The target is Stage III sporulation protein AG from Eubacteriales.

Target sequence: MAVTAMPVSDNKSENSISGSSSQTAEKLQLEEKLENLLGNVEGVGQVQVVLMTEEKKEIQGFYDSGIQQVTGVLVCAQGGGDPVVVQNIQEAVMALFQVDAHKIKIMKMK

Starting binder: SDKGVNLLAKFLRQLLIDPKKLDKNVVKEFVRVGKKKGGDYEKAGRELERAYKEIKKDPNSEKKQERISVRLLFLVIKLSKQ

The two are predicted to dock like this:
């Protein structure tokens, strides 16, 4: 990344200019695609997804280009009262983002 | 935990983020793992290879991308239960 020249100390000004708005738009697009994807699963119905993300860490080395580390997932689904649906969503999210079940909240949509 | 499930999930994430930047090496590695494991992994490897080719031939088809994404999601779930 060209802006990584001073990501820790000088990134505050660069983050205020470009980084935060671009990352927010990409996160919202991914959430929308996940909502569409999960909505095709039987029993789920309408669904809203919120991803909690953090900036990539140099030490751990993720090979995901274009996405930050996902640290939590909130899912509200019309089918969120059905334990089979909940289990399937949880297993999908765990496999997709390599997050523990503790970081996943699945709730019934009103 | 499973290298095969992780590779398949990685491909699906790449497809959701930007289908024009799909990594052929992820596909090749998953196919190799699938042949070694056999069974459902080998079948999934053939499906992934076909999915990659279909998207590359028509990279702007959102309908095709969605259909393939749904199928790959079910494969990820199925393999993760083994």
């Amino acid at each position: 990344m060209a802006v990584t020249a001073m990501p820790v100390s000088d990134n505050k000004s660069e983050n205020s200019i470009s980084g935060s708005s671009s990352q927010t738009a990409e996160k919202l697009q991914l959430e929308e695609k996940l909502e569409n994807l999960l909505g095709n699963v039987e029993g789920v119905g309408q669904v809203q997804v919120v991803l909690m993300t953090e900036e990539k860490k140099e030490i751990q080395g993720f090979y995901d280009s274009g996405i930050q580390q996902v640290t939590g997932v909130l899912v509200c689904a019309q089918g969120g009262g059905d334990p089979v649906v909940v289990q399937n969503i949880q297993e999908a999210v765990m496999a997709l983002f390599q997050v523990d079940a503790h970081k996943i909240k699945i709730m019934k949509m009103k | 935990s499973d290298k095969g499930v992780n590779l398949l999930a990685k491909f699906l994430r790449q497809l959701l983020i930007d289908p024009k930047k799909l990594d052929k090496n992820v596909v090749k590695e998953f196919v190799r793992v699938g042949k070694k494991k056999g069974g459902d992994y080998e079948k999934a490897g053939r499906e992934l290879e076909r999915a990659y080719k279909e998207i590359k031939k028509d990279p702007n088809s959102e309908k095709k991308q969605e259909r393939i994404s749904v199928r790959l999601l079910f494969l990820v779930i199925k393999l993760s239960k083994q």

Every structure and outcome here is a model's prediction, untested by experiment.

Could serine in place of the binder's Leu12 weaken the interaction with the target?

Prediction: Yes, it likely weakens it. Leu12, in helix 1, rests against the target's Leu96, and with serine the model cannot place the binder reliably. A small polar side chain probably leaves that greasy surface uncovered. The starting design remains the template, the design each new candidate is built from and compared with.

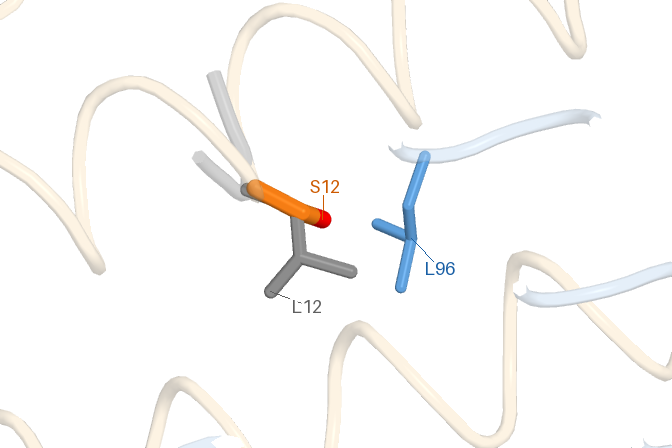
Serine in place of Leu12 near the target's Leu96, with the old side chain gray, the new one orange and target residues blue. The close-ups each come from a single predicted structure, whose polar contacts are dashed; a bond that most other predictions lack is treated as absent in the text.

Does a candidate with isoleucine in place of Phe74 gain or lose affinity?

Prediction: Neither; affinity is about the same. This helix 4 position loses its contact with the target's Val41, while the binder's Ala9 and Ile77 pick up the target's Ala95 and Asn88, perhaps compensating. The template stays.

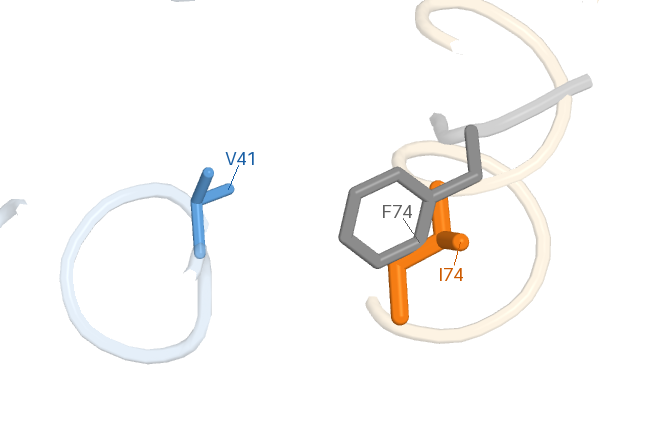
Isoleucine in place of Phe74, with the target's Val41.

Do phenylalanine in place of Lys10, proline in place of Leu12 and glutamine in place of Glu66 leave affinity intact?

Prediction: No, affinity drops sharply, and no dependable binding arrangement emerges. Lys10 only grazes the target's Asp64, and Glu66 its Asn36 and Asn40. Proline is a plausible culprit, since it removes the leucine covering the target's Leu96 and tends to break helices, but these changes cannot be separated. None is kept.

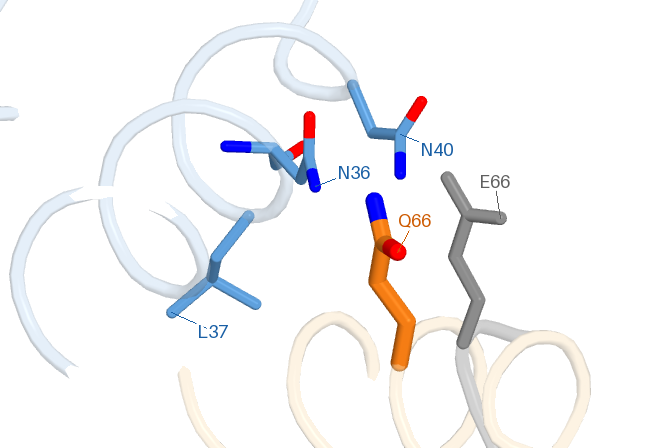
Glutamine in place of Glu66, with the target's Asn36, Leu37 and Asn40.

Could you tell me whether serine in place of Ile17 improves affinity?

Prediction: No, affinity is roughly steady. Ile17, in helix 1, lies against the target's Ile67, whereas serine merely brushes its Leu30. The binder's Val76 gains contact with the target's Ala95, and Lys81 loses its hydrogen bond to the target's Asn88. The isoleucine seems dispensable, but the template is unchanged.

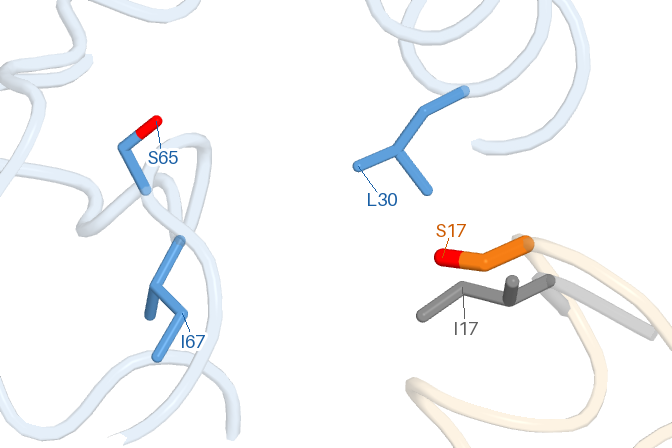
Serine in place of Ile17, with the target's Leu30, Ser65 and Ile67.

Could glycine in place of Leu73 weaken the interaction?

Prediction: Yes, it likely weakens it greatly. Leu73 meets the target's Leu37, and with glycine the binder's position becomes uncertain. Removing the side chain probably opens a hydrophobic cavity and loosens helix 4. Leucine stays.

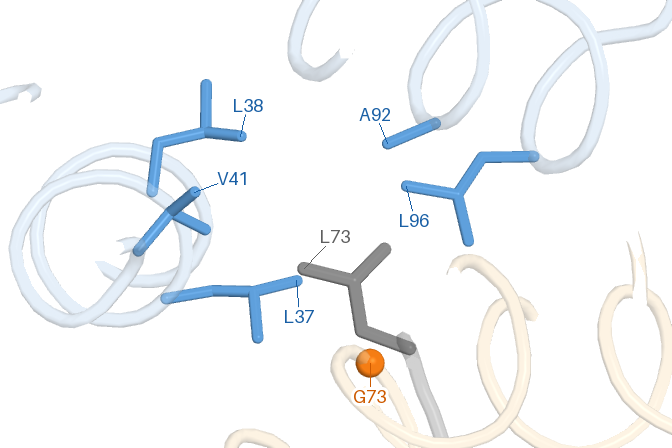
Glycine in place of Leu73, with the target's Leu37, Leu38, Val41, Ala92 and Leu96.

Tell me whether asparagine in place of Phe74 gains or loses affinity.

Prediction: It gains affinity. Like isoleucine, asparagine makes no lasting target contact, and the binder's Ala9 and Ile77 reach the target's Ala95 and Asn88. This time Leu73 also takes over the contact with the target's Val41. Losing the ring may let the helices settle closer, though isoleucine shows that this alone is not enough. This candidate becomes the template.

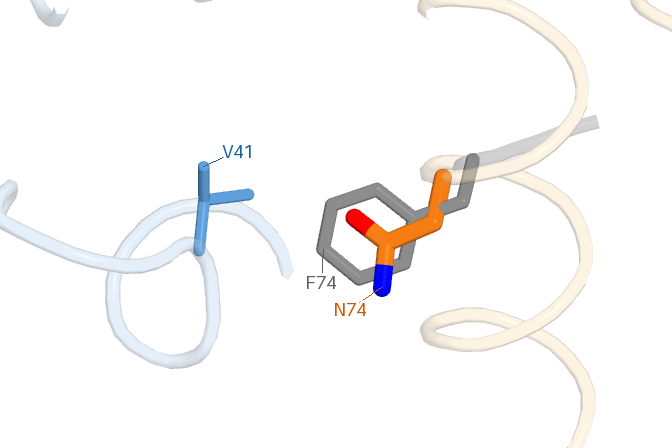
Asparagine in place of Phe74, with the target's Val41.

Does threonine in place of Val70 leave affinity intact?

Prediction: Affinity actually increases. Val70, in helix 4, touches the target's Leu37 and Asn40. Threonine gives up Leu37 but stays against Asn40 and forms a hydrogen bond with it. A hydroxyl on a valine-sized side chain appears to suit that amide better. Thr70 joins the template.

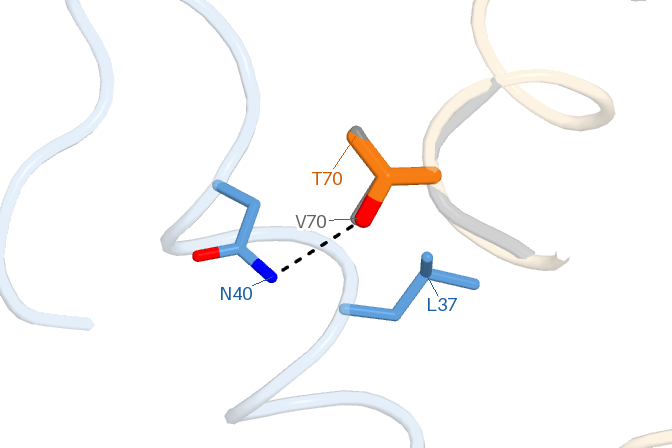
Threonine in place of Val70, with the target's Leu37 and Asn40.

Would tyrosine in place of Leu15 improve affinity?

Prediction: No, affinity is essentially steady. Neither side chain at this helix 1 position holds onto the target. A hydrogen bond appears between the binder's Gln65 and the target's Lys33, without evident benefit. The change is set aside.

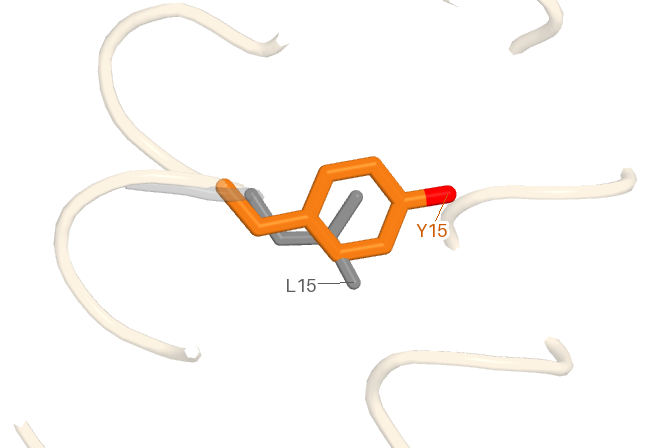
Tyrosine in place of Leu15, with no target residue close enough to draw.

Could arginine in place of both Lys21 and Lys43, with tyrosine in place of Leu75, weaken the interaction?

Prediction: Unlikely; they should strengthen it. These positions, in a loop, helix 3 and helix 4 respectively, have no persistent target contact before or after. Contacts therefore do not explain the gain, and no single change can claim it. All three enter the template.

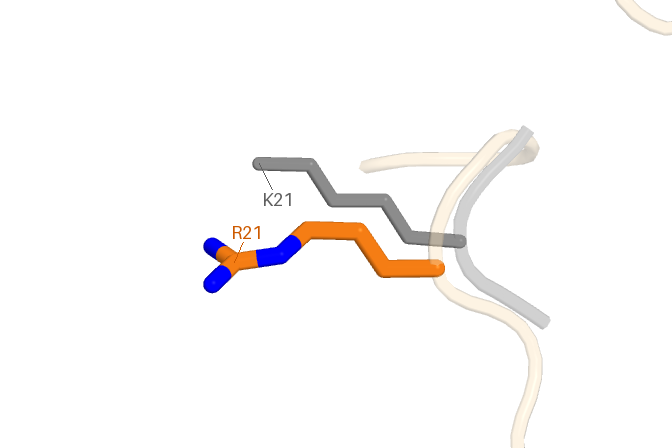
Arginine in place of Lys21, with no target residue within drawing range.

Does a candidate with isoleucine in place of Val5 gain or lose affinity?

Prediction: It loses affinity, despite a new salt bridge between the binder's Arg13 and the target's Asp64. Both side chains, early in helix 1, only skim the target's Ala95, so the contacts leave the loss unexplained. Valine stays.

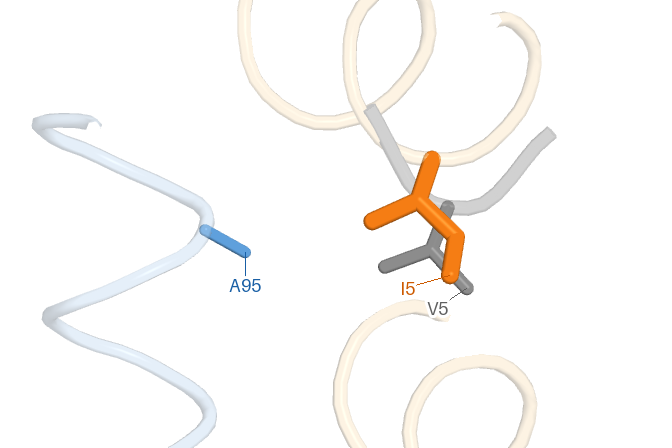
Isoleucine in place of Val5, with the target's Ala95.

Do alanine in place of Gly4, isoleucine in place of Val5 and aspartate in place of Asn6 leave affinity intact?

Prediction: No, affinity drops. Position 4 stays off the target, and position 5 still skims its Ala95. Aspartate, lacking asparagine's amide donor, loses a hydrogen bond to the target's Gln98. Isoleucine is unfavorable alone, so it may account for the drop. The template stands.

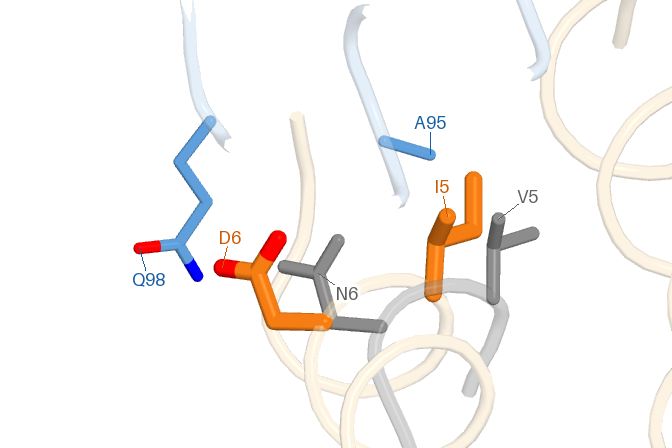
Aspartate in place of Asn6 and isoleucine in place of Val5, with the target's Ala95 and Gln98.

Could you tell me whether alanine in place of Gly4, aspartate in place of Asn6 and arginine in place of Lys20 improve affinity?

Prediction: No, affinity is about level. Position 4 and loop position 20 make no stable target contact, and the bond to the target's Gln98 disappears again. That bond thus seems expendable, which points further toward Ile5 as the previous candidate's weakness. Nothing is carried forward.

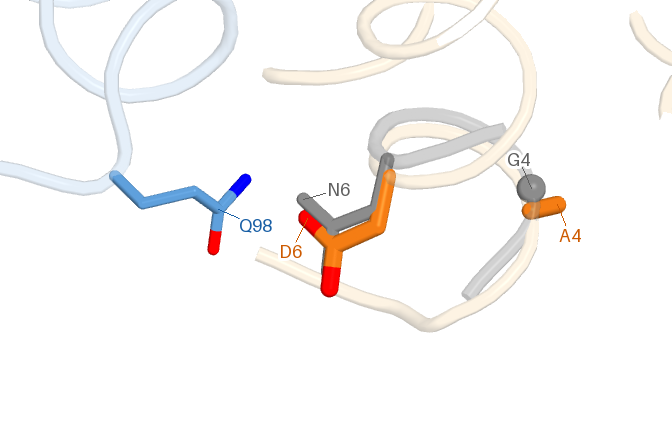
Aspartate in place of Asn6 and alanine in place of Gly4, with the target's Gln98.

Could aspartate in place of Ser61 weaken the interaction?

Prediction: Unlikely; it should stay similar. Neither residue in this loop engages the target, so the added charge probably just faces solvent. The template keeps serine.

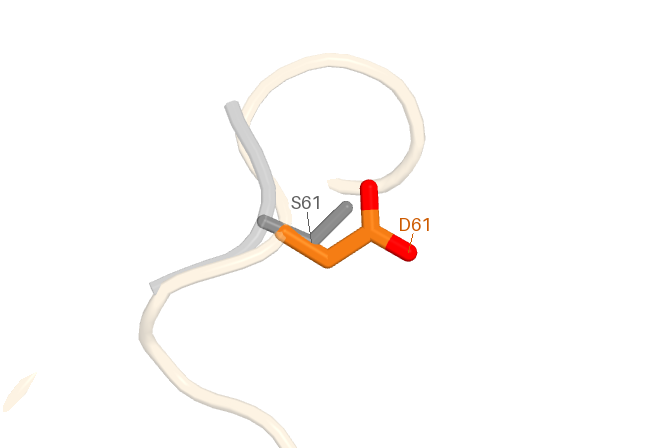
Aspartate in place of Ser61, with no target residue near enough to show.

Tell me whether tyrosine in place of Glu66 gains or loses affinity.

Prediction: It loses a great deal of affinity. Glu66, in helix 4, scarcely reaches the target's Asn36 and Asn40. Tyrosine presses against both, with hydrogen bonds to Asn40 and the backbone of Asn36, but the binder's Arg13 loses its packing against the target's Leu96. The ring may win contacts at the edge by disturbing the central fit. Glutamate stays.

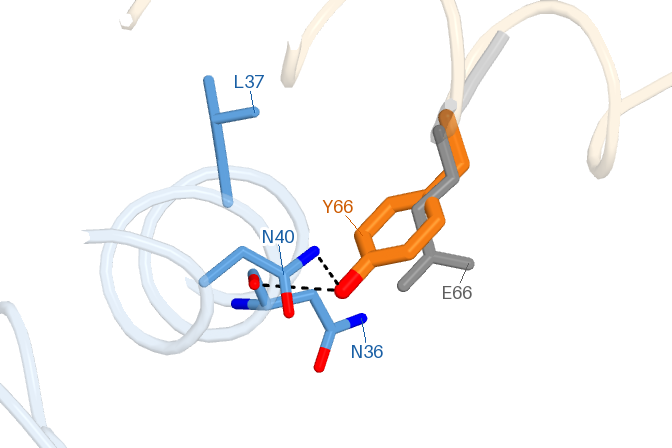
Tyrosine in place of Glu66, with the target's Asn36, Leu37 and Asn40.

Does arginine in place of the binder's Lys64 leave affinity intact?

Prediction: Yes, affinity is about the same. The change preserves a positive charge in helix 4, and neither side chain has a regular partner on the target. It is not adopted.

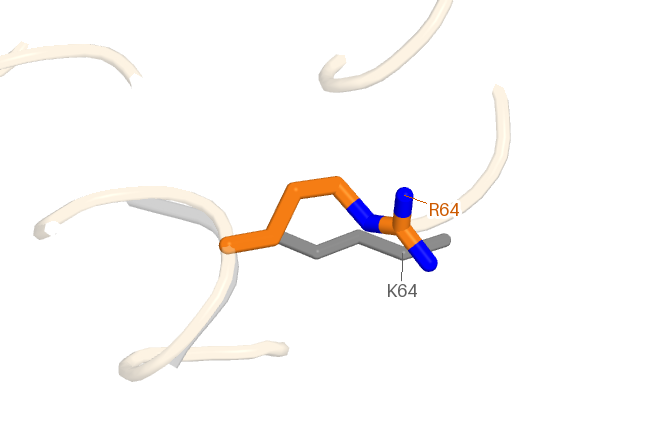
Arginine in place of Lys64, with no target residue close enough to draw.

Would methionine in place of Leu16, aspartate in place of Ser80 and arginine in place of Lys81 improve affinity?

Prediction: No, affinity drops. Leu16, in helix 1, nestles against the target's Leu30 and Leu37 and makes a backbone hydrogen bond with its Lys33; methionine instead lies against Leu30, Lys33 and Leu96. In helix 4, position 80 moves from the target's Glu91 to Ala95, and position 81 trades a hydrogen bond to Asn88 for a salt bridge with Glu91.

The binder shifts. Its Asn6 and Val76 gain packing, but Ala9, Leu12 and Thr70 lose theirs against the target's Ala95, Leu37 and Asn40, respectively. That rearrangement may be the cost, though no one change can be blamed. The template stays.

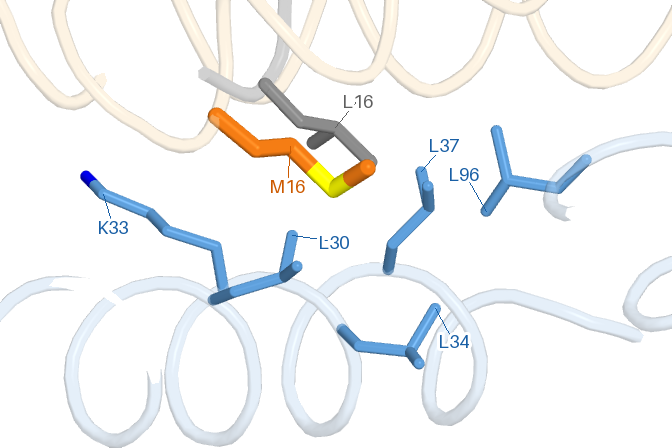
Methionine in place of Leu16, with the target's Leu30, Lys33, Leu34, Leu37 and Leu96.

Could tyrosine in place of Leu15 weaken the interaction of the current template?

Prediction: Unlikely; it should stay similar. Position 15 again makes no sustained target contact, and the binder's Leu12 slips off the target's Leu37 with little apparent effect. Leucine is retained.

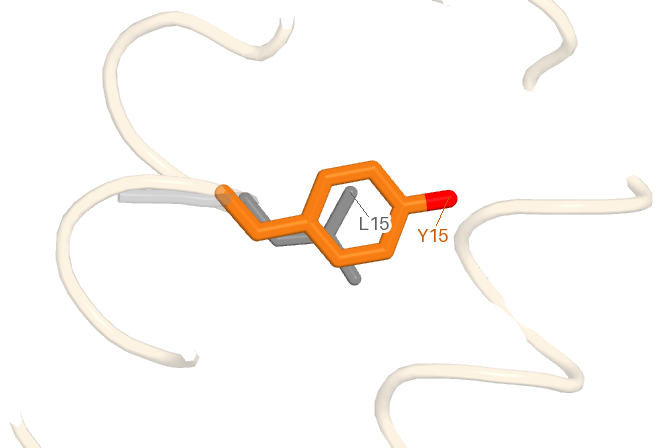
Tyrosine in place of Leu15, with no target residue within drawing range.

Does a candidate with phenylalanine in place of Leu16 gain or lose affinity?

Prediction: It loses affinity heavily, and the model finds no trustworthy placement. The rigid ring is probably too bulky for the space leucine fills between the target's Leu30 and Leu37. Leu16 stays.

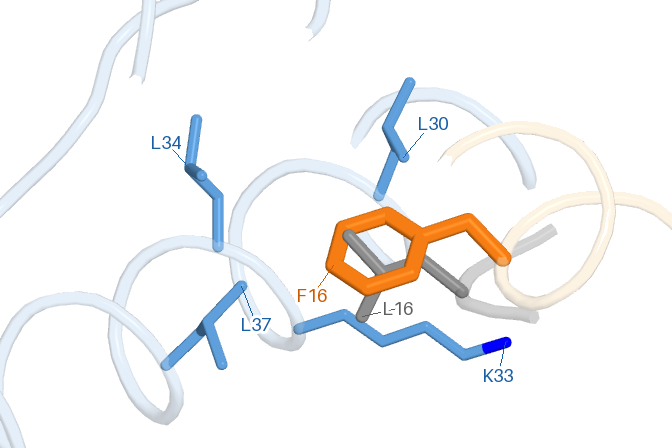
Phenylalanine in place of Leu16, with the target's Leu30, Lys33, Leu34 and Leu37.

The best design overall carries Arg21, Arg43, Thr70, Asn74 and Tyr75. It is predicted to bind far better than the starting design, with a confidently modelled interface.

Final binder: SDKGVNLLAKFLRQLLIDPKRLDKNVVKEFVRVGKKKGGDYERAGRELERAYKEIKKDPNSEKKQERISTRLLNYVIKLSKQ

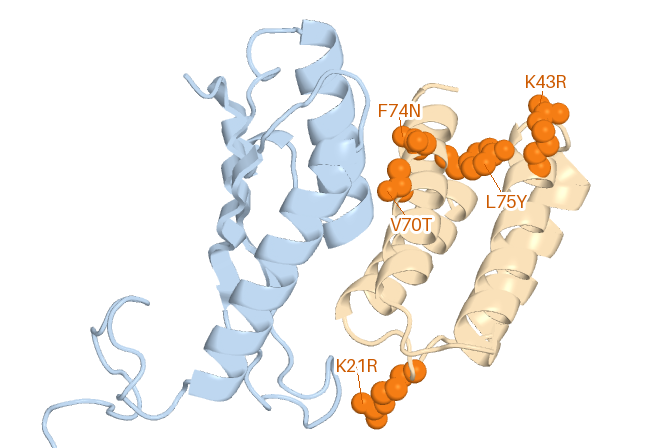
The whole final complex, with the target pale blue, the binder pale orange and side chains that differ from the start as orange spheres.

The predictions favor a binder whose helices 1 and 4 cover the target's hydrophobic patch with well-fitted aliphatic side chains. Leu12 covers the target's Leu37 and Leu96, Leu16 its Leu30 and Leu37, and Leu73 its Leu37, Val41 and Ala92. The binder's Ala9 and Ile77 extend that surface, while Arg13 lies against the target's Leu96 and Phe97 and bonds to the backbone of Leu96, although none of these three is varied.

At the rim, the predictions favor modest polar residues: threonine at binder position 70 to bond with the target's Asn40, and asparagine at 74. They disfavor shrinking the binder's Leu12 or Leu73 to serine or glycine, aromatic rings at 16 or 66, and isoleucine at 5. Extra hydrogen bonds and salt bridges do not by themselves raise predicted affinity, and preserving the central hydrophobic fit appears to matter more.